# Mutations in a minibinder against a Mesotoga cytoplasmic protein

The target was a cytoplasmic protein from unclassified Mesotoga, or possibly one domain of it.

Target sequence: MERVTVTIEASMEGAVDSFLIRRHGDVESLKEAIVADDFERMGKIAEFMKNEGSCCGFDLISSLGAKLSFAASEKNRLAAEICVDILNWYMTRIRTEIFGEG

Starting binder sequence: DRVREIAANYWRDLVEGVRNGDEELLRTAAYKFAKDVIEARGGGSEEAIEKMADDIVEAVEFFMDFKPEIPDIPLSDLINMLVNRINRQ

The two are predicted to dock like this:
Amino acid sequence: MERVTVTIEASMEGAVDSFLIRRHGDVESLKEAIVADDFERMGKIAEFMKNEGSCCGFDLISSLGAKLSFAASEKNRLAAEICVDILNWYMTRIRTEIFGEG
Amino acid sequence: DRVREIAANYWRDLVEGVRNGDEELLRTAAYKFAKDVIEARGGGSEEAIEKMADDIVEAVEFFMDFKPEIPDIPLSDLINMLVNRINRQ
């Protein structure tokens, strides 16, 4: 399985770990919202991702959040499902590398 | 997976159609893809083929709109995402 490496500063390791845990939870919450056709919930989660994803170097998560927020606002289920598939793919391939320790 | 093999046959034409704005190429490739999938499943209506083709077009258009932001995503993973969408219908 090919990995997506993200380099982070040693001082940010705890914050990044917590951030990634919450984003894994968001993937599961988004899957539930899709099953429920709950575009309002999708939009709330997406807006949070959009606003916080650039934290710790995860600009892709912010971009996915923006696209998902737009899909939710248009009630575009197919686009939302594709966004979540891409997010899930990304979350399962992230590998963090630490620099600047010391 | 038979759907994945079929998707691989048409993927280049789908991407080229979106990238170049070649709607005829895009629609033709999506229709053939959908038709091959439905025939592999034992056949279906023209309406079912056309609906699947429309879904394929929309998914590929979305991937190509977003692909520049994910330069490292392998082609095989994009195809798998599309296949998973199709297989859930």

All structures and effects on binding described here were predicted by a model, and none was measured in a laboratory.

## A59V and D65L

The mutant carrying A59V and D65L, both in helix 3, scored about level with the starting design, which remained the baseline. Binder Ala59 had only grazed target Leu78 and Ile82, whereas the larger valine packed against Ile82. Leucine at 65 gave up the aspartate's salt bridge to target Lys67 and found no steady partner. Either both mutations mattered little, or a gain and a loss cancelled.

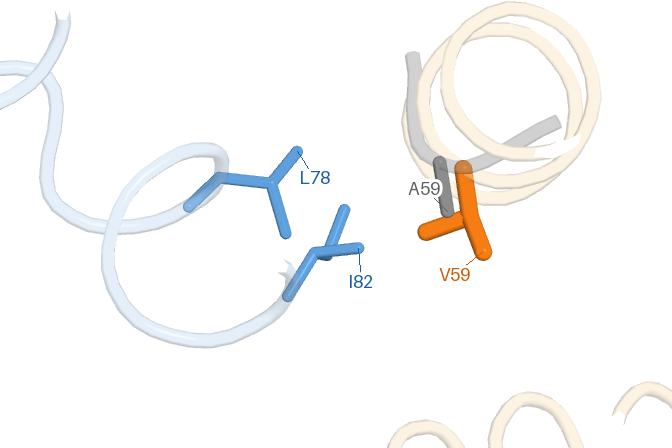
A59V, with the old side chain in gray, the new one in orange, and target Leu78 and Ile82 in blue. The close-ups each come from a single predicted structure, whose polar contacts are dashed; a bond that most other predictions lack is treated as absent in the text.

## F62L and D72Q

Together, F62L and D72Q were strongly favored by the calculation, and this mutant became the baseline. In helix 3, Leu62 kept the phenylalanine's contacts with target Ala79, Ile82 and Cys83 but no longer reached Lys67. In the following loop, Asp72 had lacked a steady partner, while Gln72 lay against target Glu2 and Val4. Binder Ile70 also gained contact with target Trp89.

Leucine may have fitted the nonpolar patch more easily than a rigid ring, and a neutral amide may have approached Glu2 more readily than an acid. Neither mutation was tested alone.

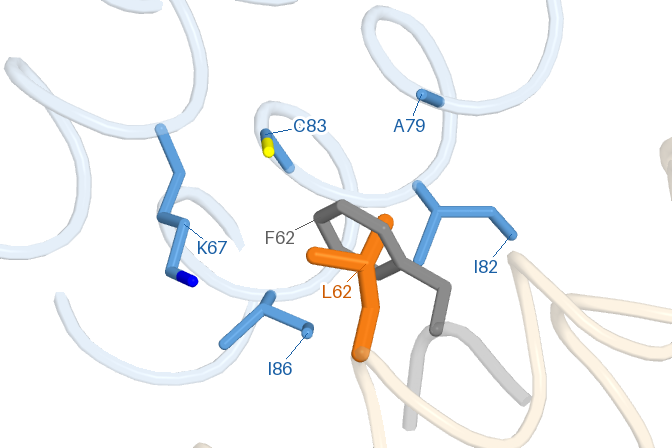
F62L among target Lys67, Ala79, Ile82, Cys83 and Ile86.

## F63L and R85Y

Adding F63L and R85Y gave a mutant far superior by the score, and both were carried forward. In helix 3, Leu63 retained target Ile82 but lost the ring's contact with Ile86. In helix 4, Tyr85 rested on target Leu78 and Glu81 as the arginine had, without its salt bridges to Glu81 and Asp85.

Binder Arg88 now paired with target Asp85, so a neighbor may have taken over the charge pairing while tyrosine offered Leu78 a broad, flat surface. The gain could be assigned only to the two mutations together.

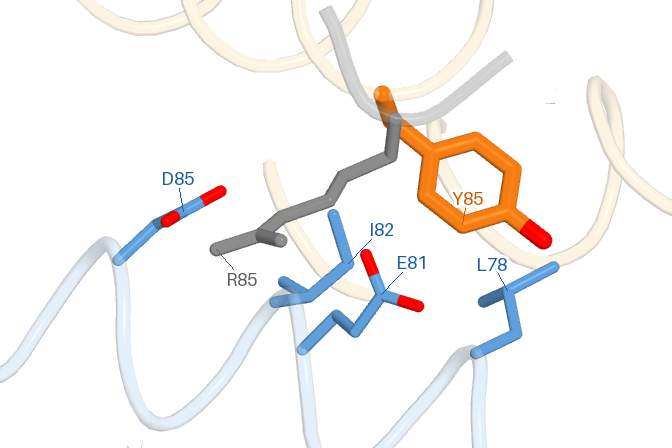
R85Y beside target Leu78, Glu81, Ile82 and Asp85.

## D55A and M81G

The calculation strongly disfavored D55A with M81G, and the baseline stood. Met81 in helix 4 had stretched across target Asp85, Ile86 and Trp89, while glycine kept only a faint contact with Asp85. In helix 3, shortening Asp55 to alanine left little contact with target Leu78. Losing the methionine plausibly opened a gap over nonpolar surface, and glycine also tends to destabilize helices, although D55A may have shared the cost.

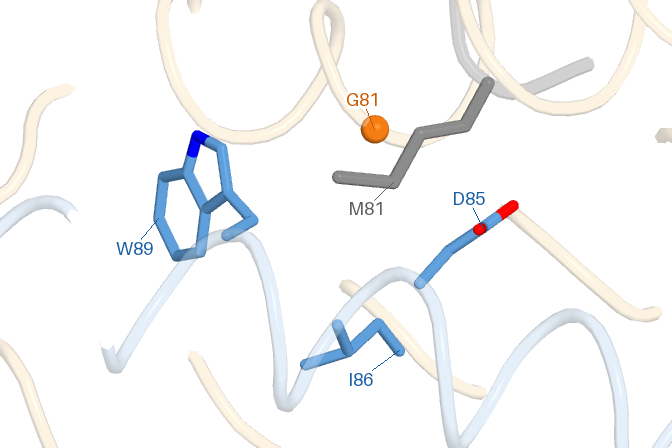
M81G opposite target Asp85, Ile86 and Trp89.

## D65E

On its own, D65E left the score essentially unchanged and was not kept. Glutamate at this helix 3 position formed the same salt bridge with target Lys67 as aspartate had. The flexible lysine could presumably accommodate either length of acid.

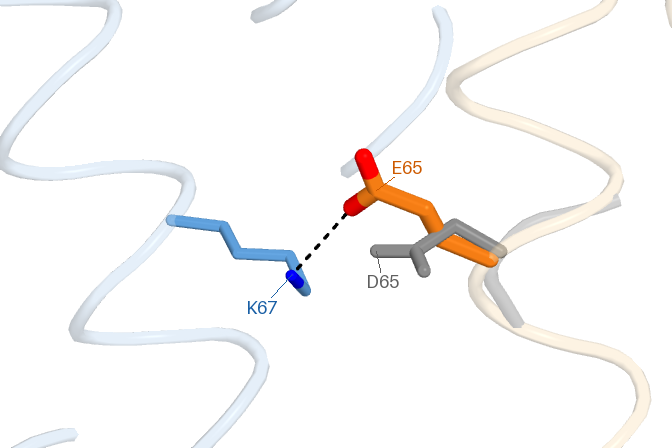
D65E next to target Lys67.

## E58D and R88Q

With E58D and R88Q, the design was far inferior by the score, so both were dropped. Glu58 in helix 3 had hydrogen-bonded to target Asn76 and leaned on Leu78; the shorter aspartate lost the bond and hardly reached Leu78. In helix 4, Gln88 only brushed target Glu81, where arginine had formed salt bridges to both Glu81 and Asp85. The result suggested that reach at 58, positive charge at 88, or both were important.

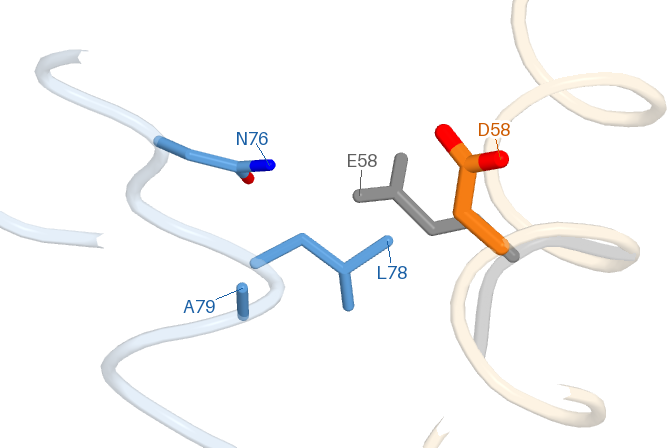
E58D near target Asn76, Leu78 and Ala79.

## F66Q and I73M

The pairing of F66Q and I73M was disfavored by the calculation and set aside. Phe66 in helix 3 had covered target Leu64, Lys67 and Ile86, and glutamine held only the latter two. In the loop, Met73 still met target Trp89, but its neighbor Pro74 no longer did. New contacts from binder Ala59, Leu63 and Tyr85 did not compensate. A polar amide was probably a poor substitute for a ring on this largely nonpolar patch, though the loop mutation may also have contributed.

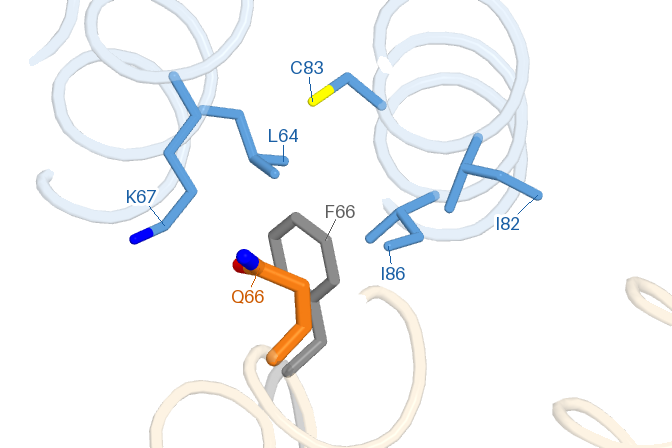
F66Q with target Leu64, Lys67, Ile82, Cys83 and Ile86.

## F66W

The single mutation F66W proved superior by the score and entered the baseline. Tryptophan preserved the packing against target Leu64, Lys67 and Ile86 and extended it to Ser63. Meanwhile, binder Asp65 lost its salt bridge to target Lys67, and binder Glu69 lost its hydrogen bond to target Ser63. The improvement belonged to this one substitution, and it suggested that the indole's wider coverage was worth more than those polar links.

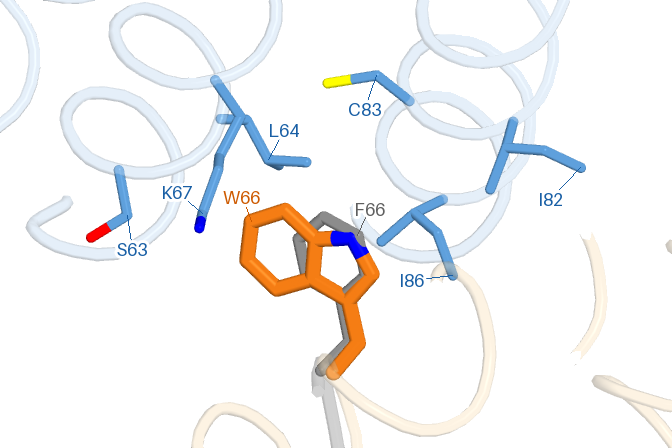
F66W amid target Ser63, Leu64, Lys67 and Ile86.

## W66F and I73S

Combining W66F with I73S was heavily disfavored by the calculation, leaving the baseline in place. The restored Phe66 still packed broadly, on target Leu60, Ser63, Leu64, Lys67 and Ile86. Ser73, however, scarcely touched target Trp89, against which isoleucine had packed. Other loop contacts disappeared too: binder Ile70 left target Leu60, Gln72 left Val4, and Pro74 left Trp89. Undoing the tryptophan probably explained part of the drop, and a small polar residue at 73 may have added to it by loosening the loop.

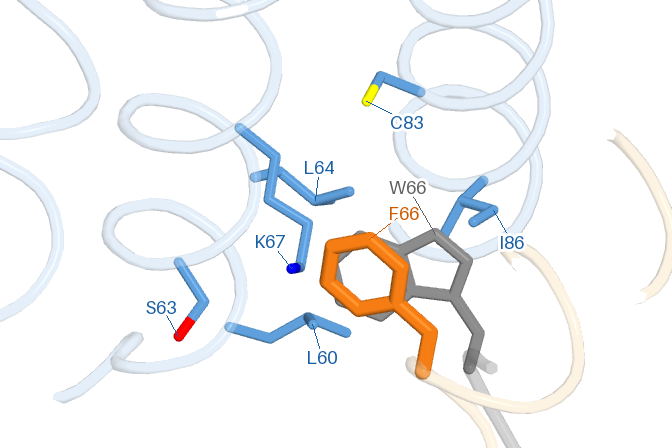
W66F alongside target Leu60, Ser63, Leu64, Lys67 and Ile86.

## W66F and Y85F

A mutant with W66F and Y85F came out inferior by the score and was not adopted. Phe66 lost the packing on target Ser63, although binder Glu69 regained its hydrogen bond there. Phe85 kept the tyrosine's contacts with target Leu78 and Glu81 and added Ile82. Reversing F66W could have accounted for the decline by itself, so this result did not establish a need for the tyrosine hydroxyl.

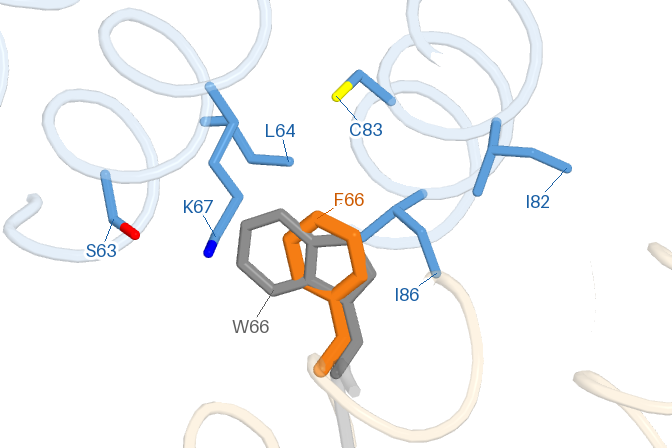
W66F facing target Ser63, Leu64, Lys67 and Ile86.

## W66D and M81F

W66D plus M81F was far inferior by the score, and neither was retained. Asp66 made no stable contact with the target, abandoning the patch that tryptophan had covered. Phe81 reached the same target residues as methionine, namely Asp85, Ile86 and Trp89, while in the loop binder Ile70 lost Trp89 and Gln72 lost Val4. A short, charged side chain facing nonpolar surface was the likelier cause, but a cost from the bulkier ring at 81 could not be excluded.

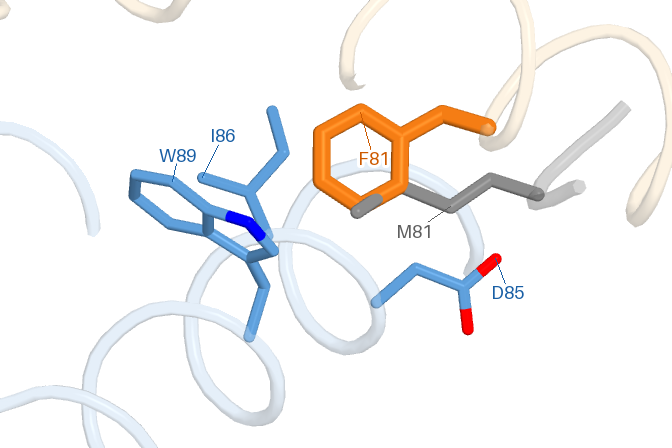
M81F across from target Asp85, Ile86 and Trp89.

## M81I

The calculation had no clear preference between M81I and the baseline, so methionine stayed. Isoleucine held target Asp85 and Ile86 but did not reach Trp89, which also lost contact with binder Pro74. In exchange, binder Leu63 gained target Ile86 and binder Tyr85 gained target Ile82. Position 81 thus appeared to tolerate another aliphatic shape, perhaps because nearby residues adjusted around it.

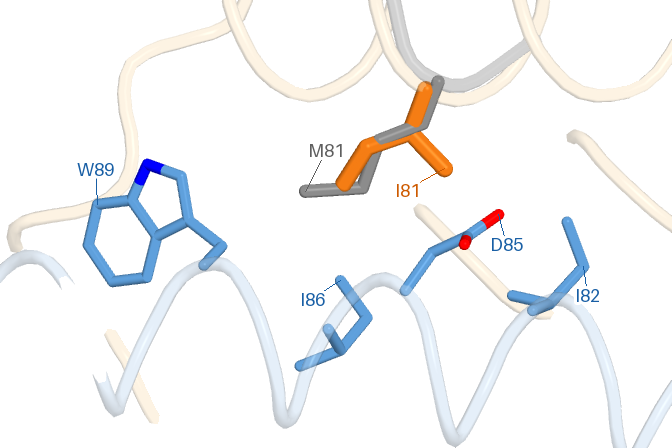
M81I with target Ile82, Asp85, Ile86 and Trp89.

## L63S and I73L

Introducing L63S and I73L was strongly disfavored by the calculation, and the baseline was kept. Binder Leu63 had packed against target Ile82, and Ile73 against Trp89. The model could not place the mutant on the target reliably, so its contacts could not be interpreted. Serine may have removed nonpolar support from helix 3, but its effect could not be separated from the change of shape at 73.

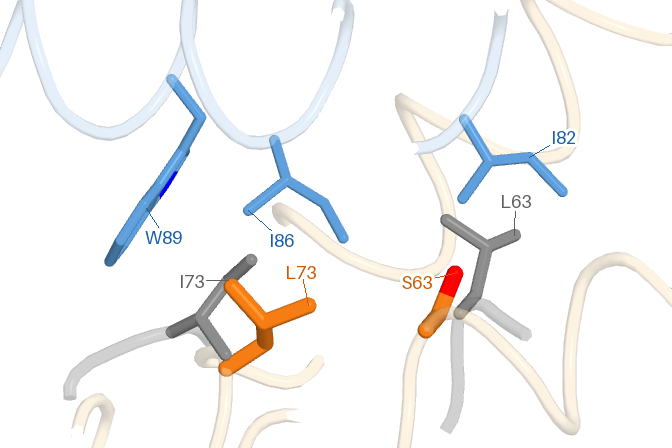
I73L and L63S with target Ile82, Ile86 and Trp89.

## L78N

By itself, L78N made the design far inferior by the score and was discarded. The binder's Leu78, in helix 4, had only skimmed target Ile86, and asparagine had no steady target partner. Farther away, binder Asp55 lost the target's Leu78 and binder Gln72 lost target Val4. The slight direct contact did not explain so large a drop. The leucine may have supported the binder's own core, positioning the residues that did meet the target.

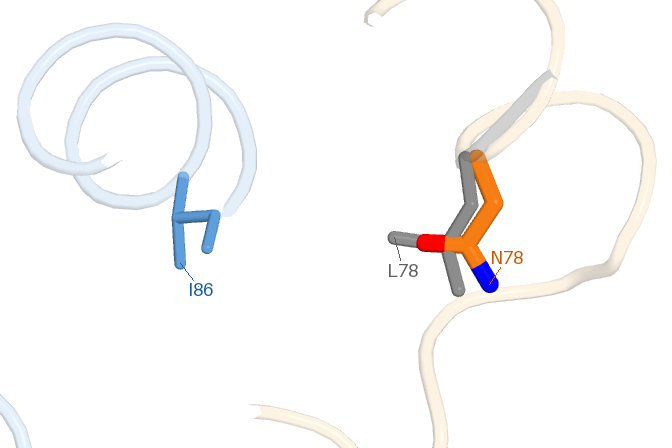
Binder mutation L78N near target Ile86.

## D77R and Y85L

The calculation disfavored the D77R and Y85L mutant, which was not carried forward. Asp77 in helix 4 had packed against target Trp89, hydrogen-bonded to it and formed a salt bridge with Arg93. Arginine kept only the packing and put a positive charge near another. Leu85 maintained contact with target Leu78 and Glu81 and added Ile82. The lost polar interactions at 77 offered the simpler explanation, though removing the ring at 85 may have counted too.

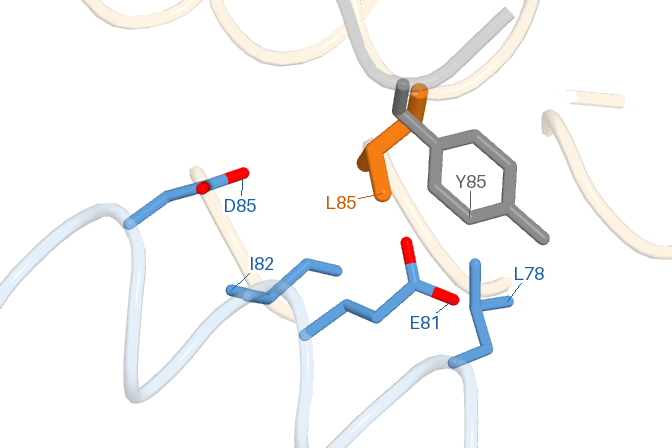
Y85L beside target Leu78, Glu81, Ile82 and Asp85.

## G17A and Q72E

G17A with Q72E was roughly equal to the baseline by the score and did not replace it. Position 17, in helix 1, had no steady target contact as either residue. Glu72 stayed against target Val4 but lost Glu2, as might be expected of two acids. This tolerance argued against removal of negative charge at 72 as the main reason for the earlier gain from F62L and D72Q.

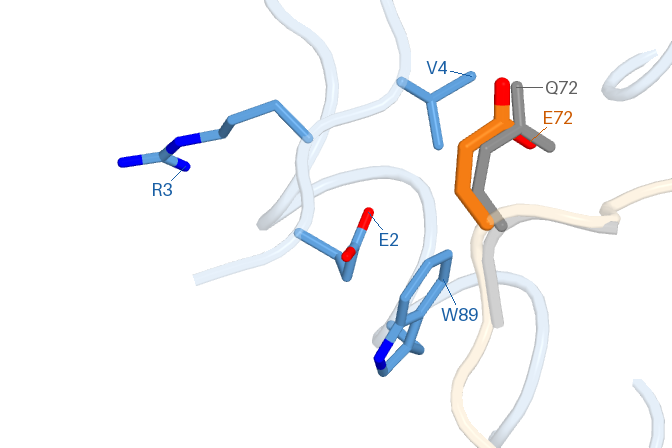
Q72E near target Glu2, Arg3, Val4 and Trp89.

## L63T and E69R

The helix 3 mutations L63T and E69R were sharply disfavored by the calculation, and both were dropped. In the baseline, Leu63 sat on target Ile82, while Glu69 made only glancing contact with target Leu60 and Ser63. No trustworthy arrangement of the mutant complex emerged. This echoed the other mutant with a small polar residue at 63, although the charge reversal at 69 remained a possible cause.

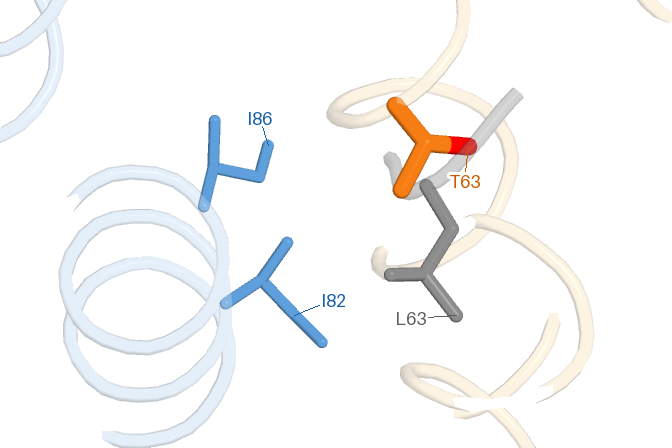
L63T with target Ile82 and Ile86.

## L63V and I73V

The double valine mutant, L63V and I73V, was far inferior by the score and left the baseline unchanged. Val63 still contacted target Ile82, and Val73 still contacted Trp89. The losses lay elsewhere along helix 3: binder Asp55 left target Leu78, Glu58 lost its hydrogen bond to Asn76, and Trp66 left Ser63. Shorter side chains may have altered how the binder sat, and valine suits a helix less well than leucine. Nonpolar character alone was apparently insufficient at one or both positions.

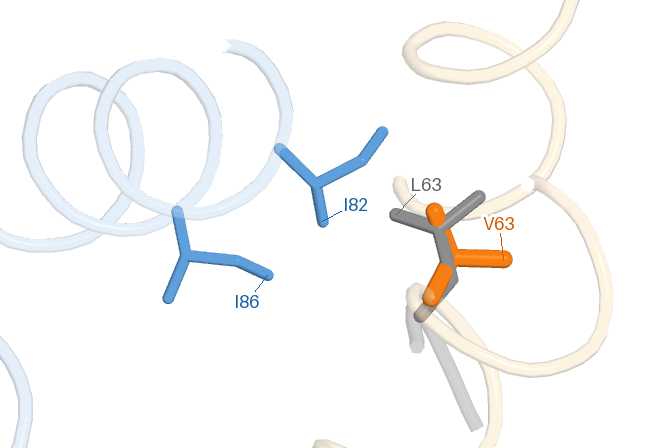
L63V opposite target Ile82 and Ile86.

## D55L and Q72K

D55L together with Q72K was disfavored by the calculation and was not kept. Despite being more hydrophobic, Leu55 made less contact with target Leu78 than aspartate had. Lys72 lost target Val4 and only brushed Glu2, forming no salt bridge. Chemistry that looked complementary thus produced no firm contact at either site, possibly because the geometry was unsuitable.

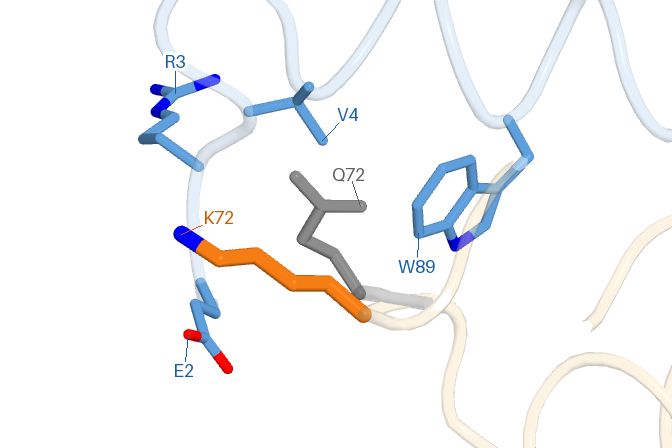
Q72K beside target Glu2, Arg3, Val4 and Trp89.

## The final design: F62L, F63L, F66W, D72Q and R85Y

The best design overall was the baseline established by F66W, which also carried F62L, D72Q, F63L and R85Y. It was far superior to the starting design by the score, and its interface was predicted with confidence.

Final binder sequence: DRVREIAANYWRDLVEGVRNGDEELLRTAAYKFAKDVIEARGGGSEEAIEKMADDIVEAVELLMDWKPEIPQIPLSDLINMLVNYINRQ

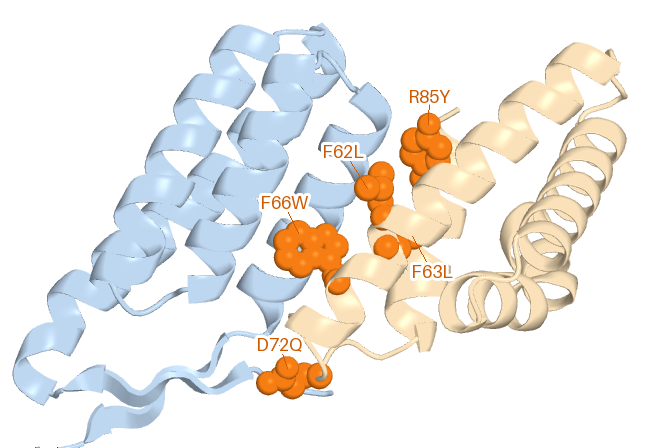
The whole final complex, with the target in pale blue, the binder in pale orange, and side chains that differ from the start as orange spheres.

## What the predictions favored against this target

The predictions favored nonpolar side chains fitted closely to the target's helical surface. In binder helix 3, that meant Leu62 on target Ala79 and Ile82, Leu63 on Ile82, and a large aromatic at 66 over Ser63, Leu64, Lys67 and Ile86. Tryptophan in place of phenylalanine at 66 was the only gain traced to a single mutation. Binder Ile70, Ile73 and Pro74 gathered around target Trp89, methionine or isoleucine at 81 covered Ile86, and Tyr85 lay on Leu78 and Glu81.

Around that center, the favored design paired binder Glu58 with target Asn76, Asp77 with Trp89 and Arg93, and Arg88 with Glu81 and Asp85. The salt bridge from binder position 65 appeared dispensable, and position 72 seemed to accept glutamine or glutamate against target Val4.

The clearest thing to avoid was asparagine in place of the binder's Leu78, despite that residue's slight contact with the target. With less certainty, because the mutations came in pairs, the predictions also argued against smaller or polar residues at 63 and 73, polar residues at 66, glycine at 81, a shorter acid at 58, a positive charge at 77, and loss of the charge at 88.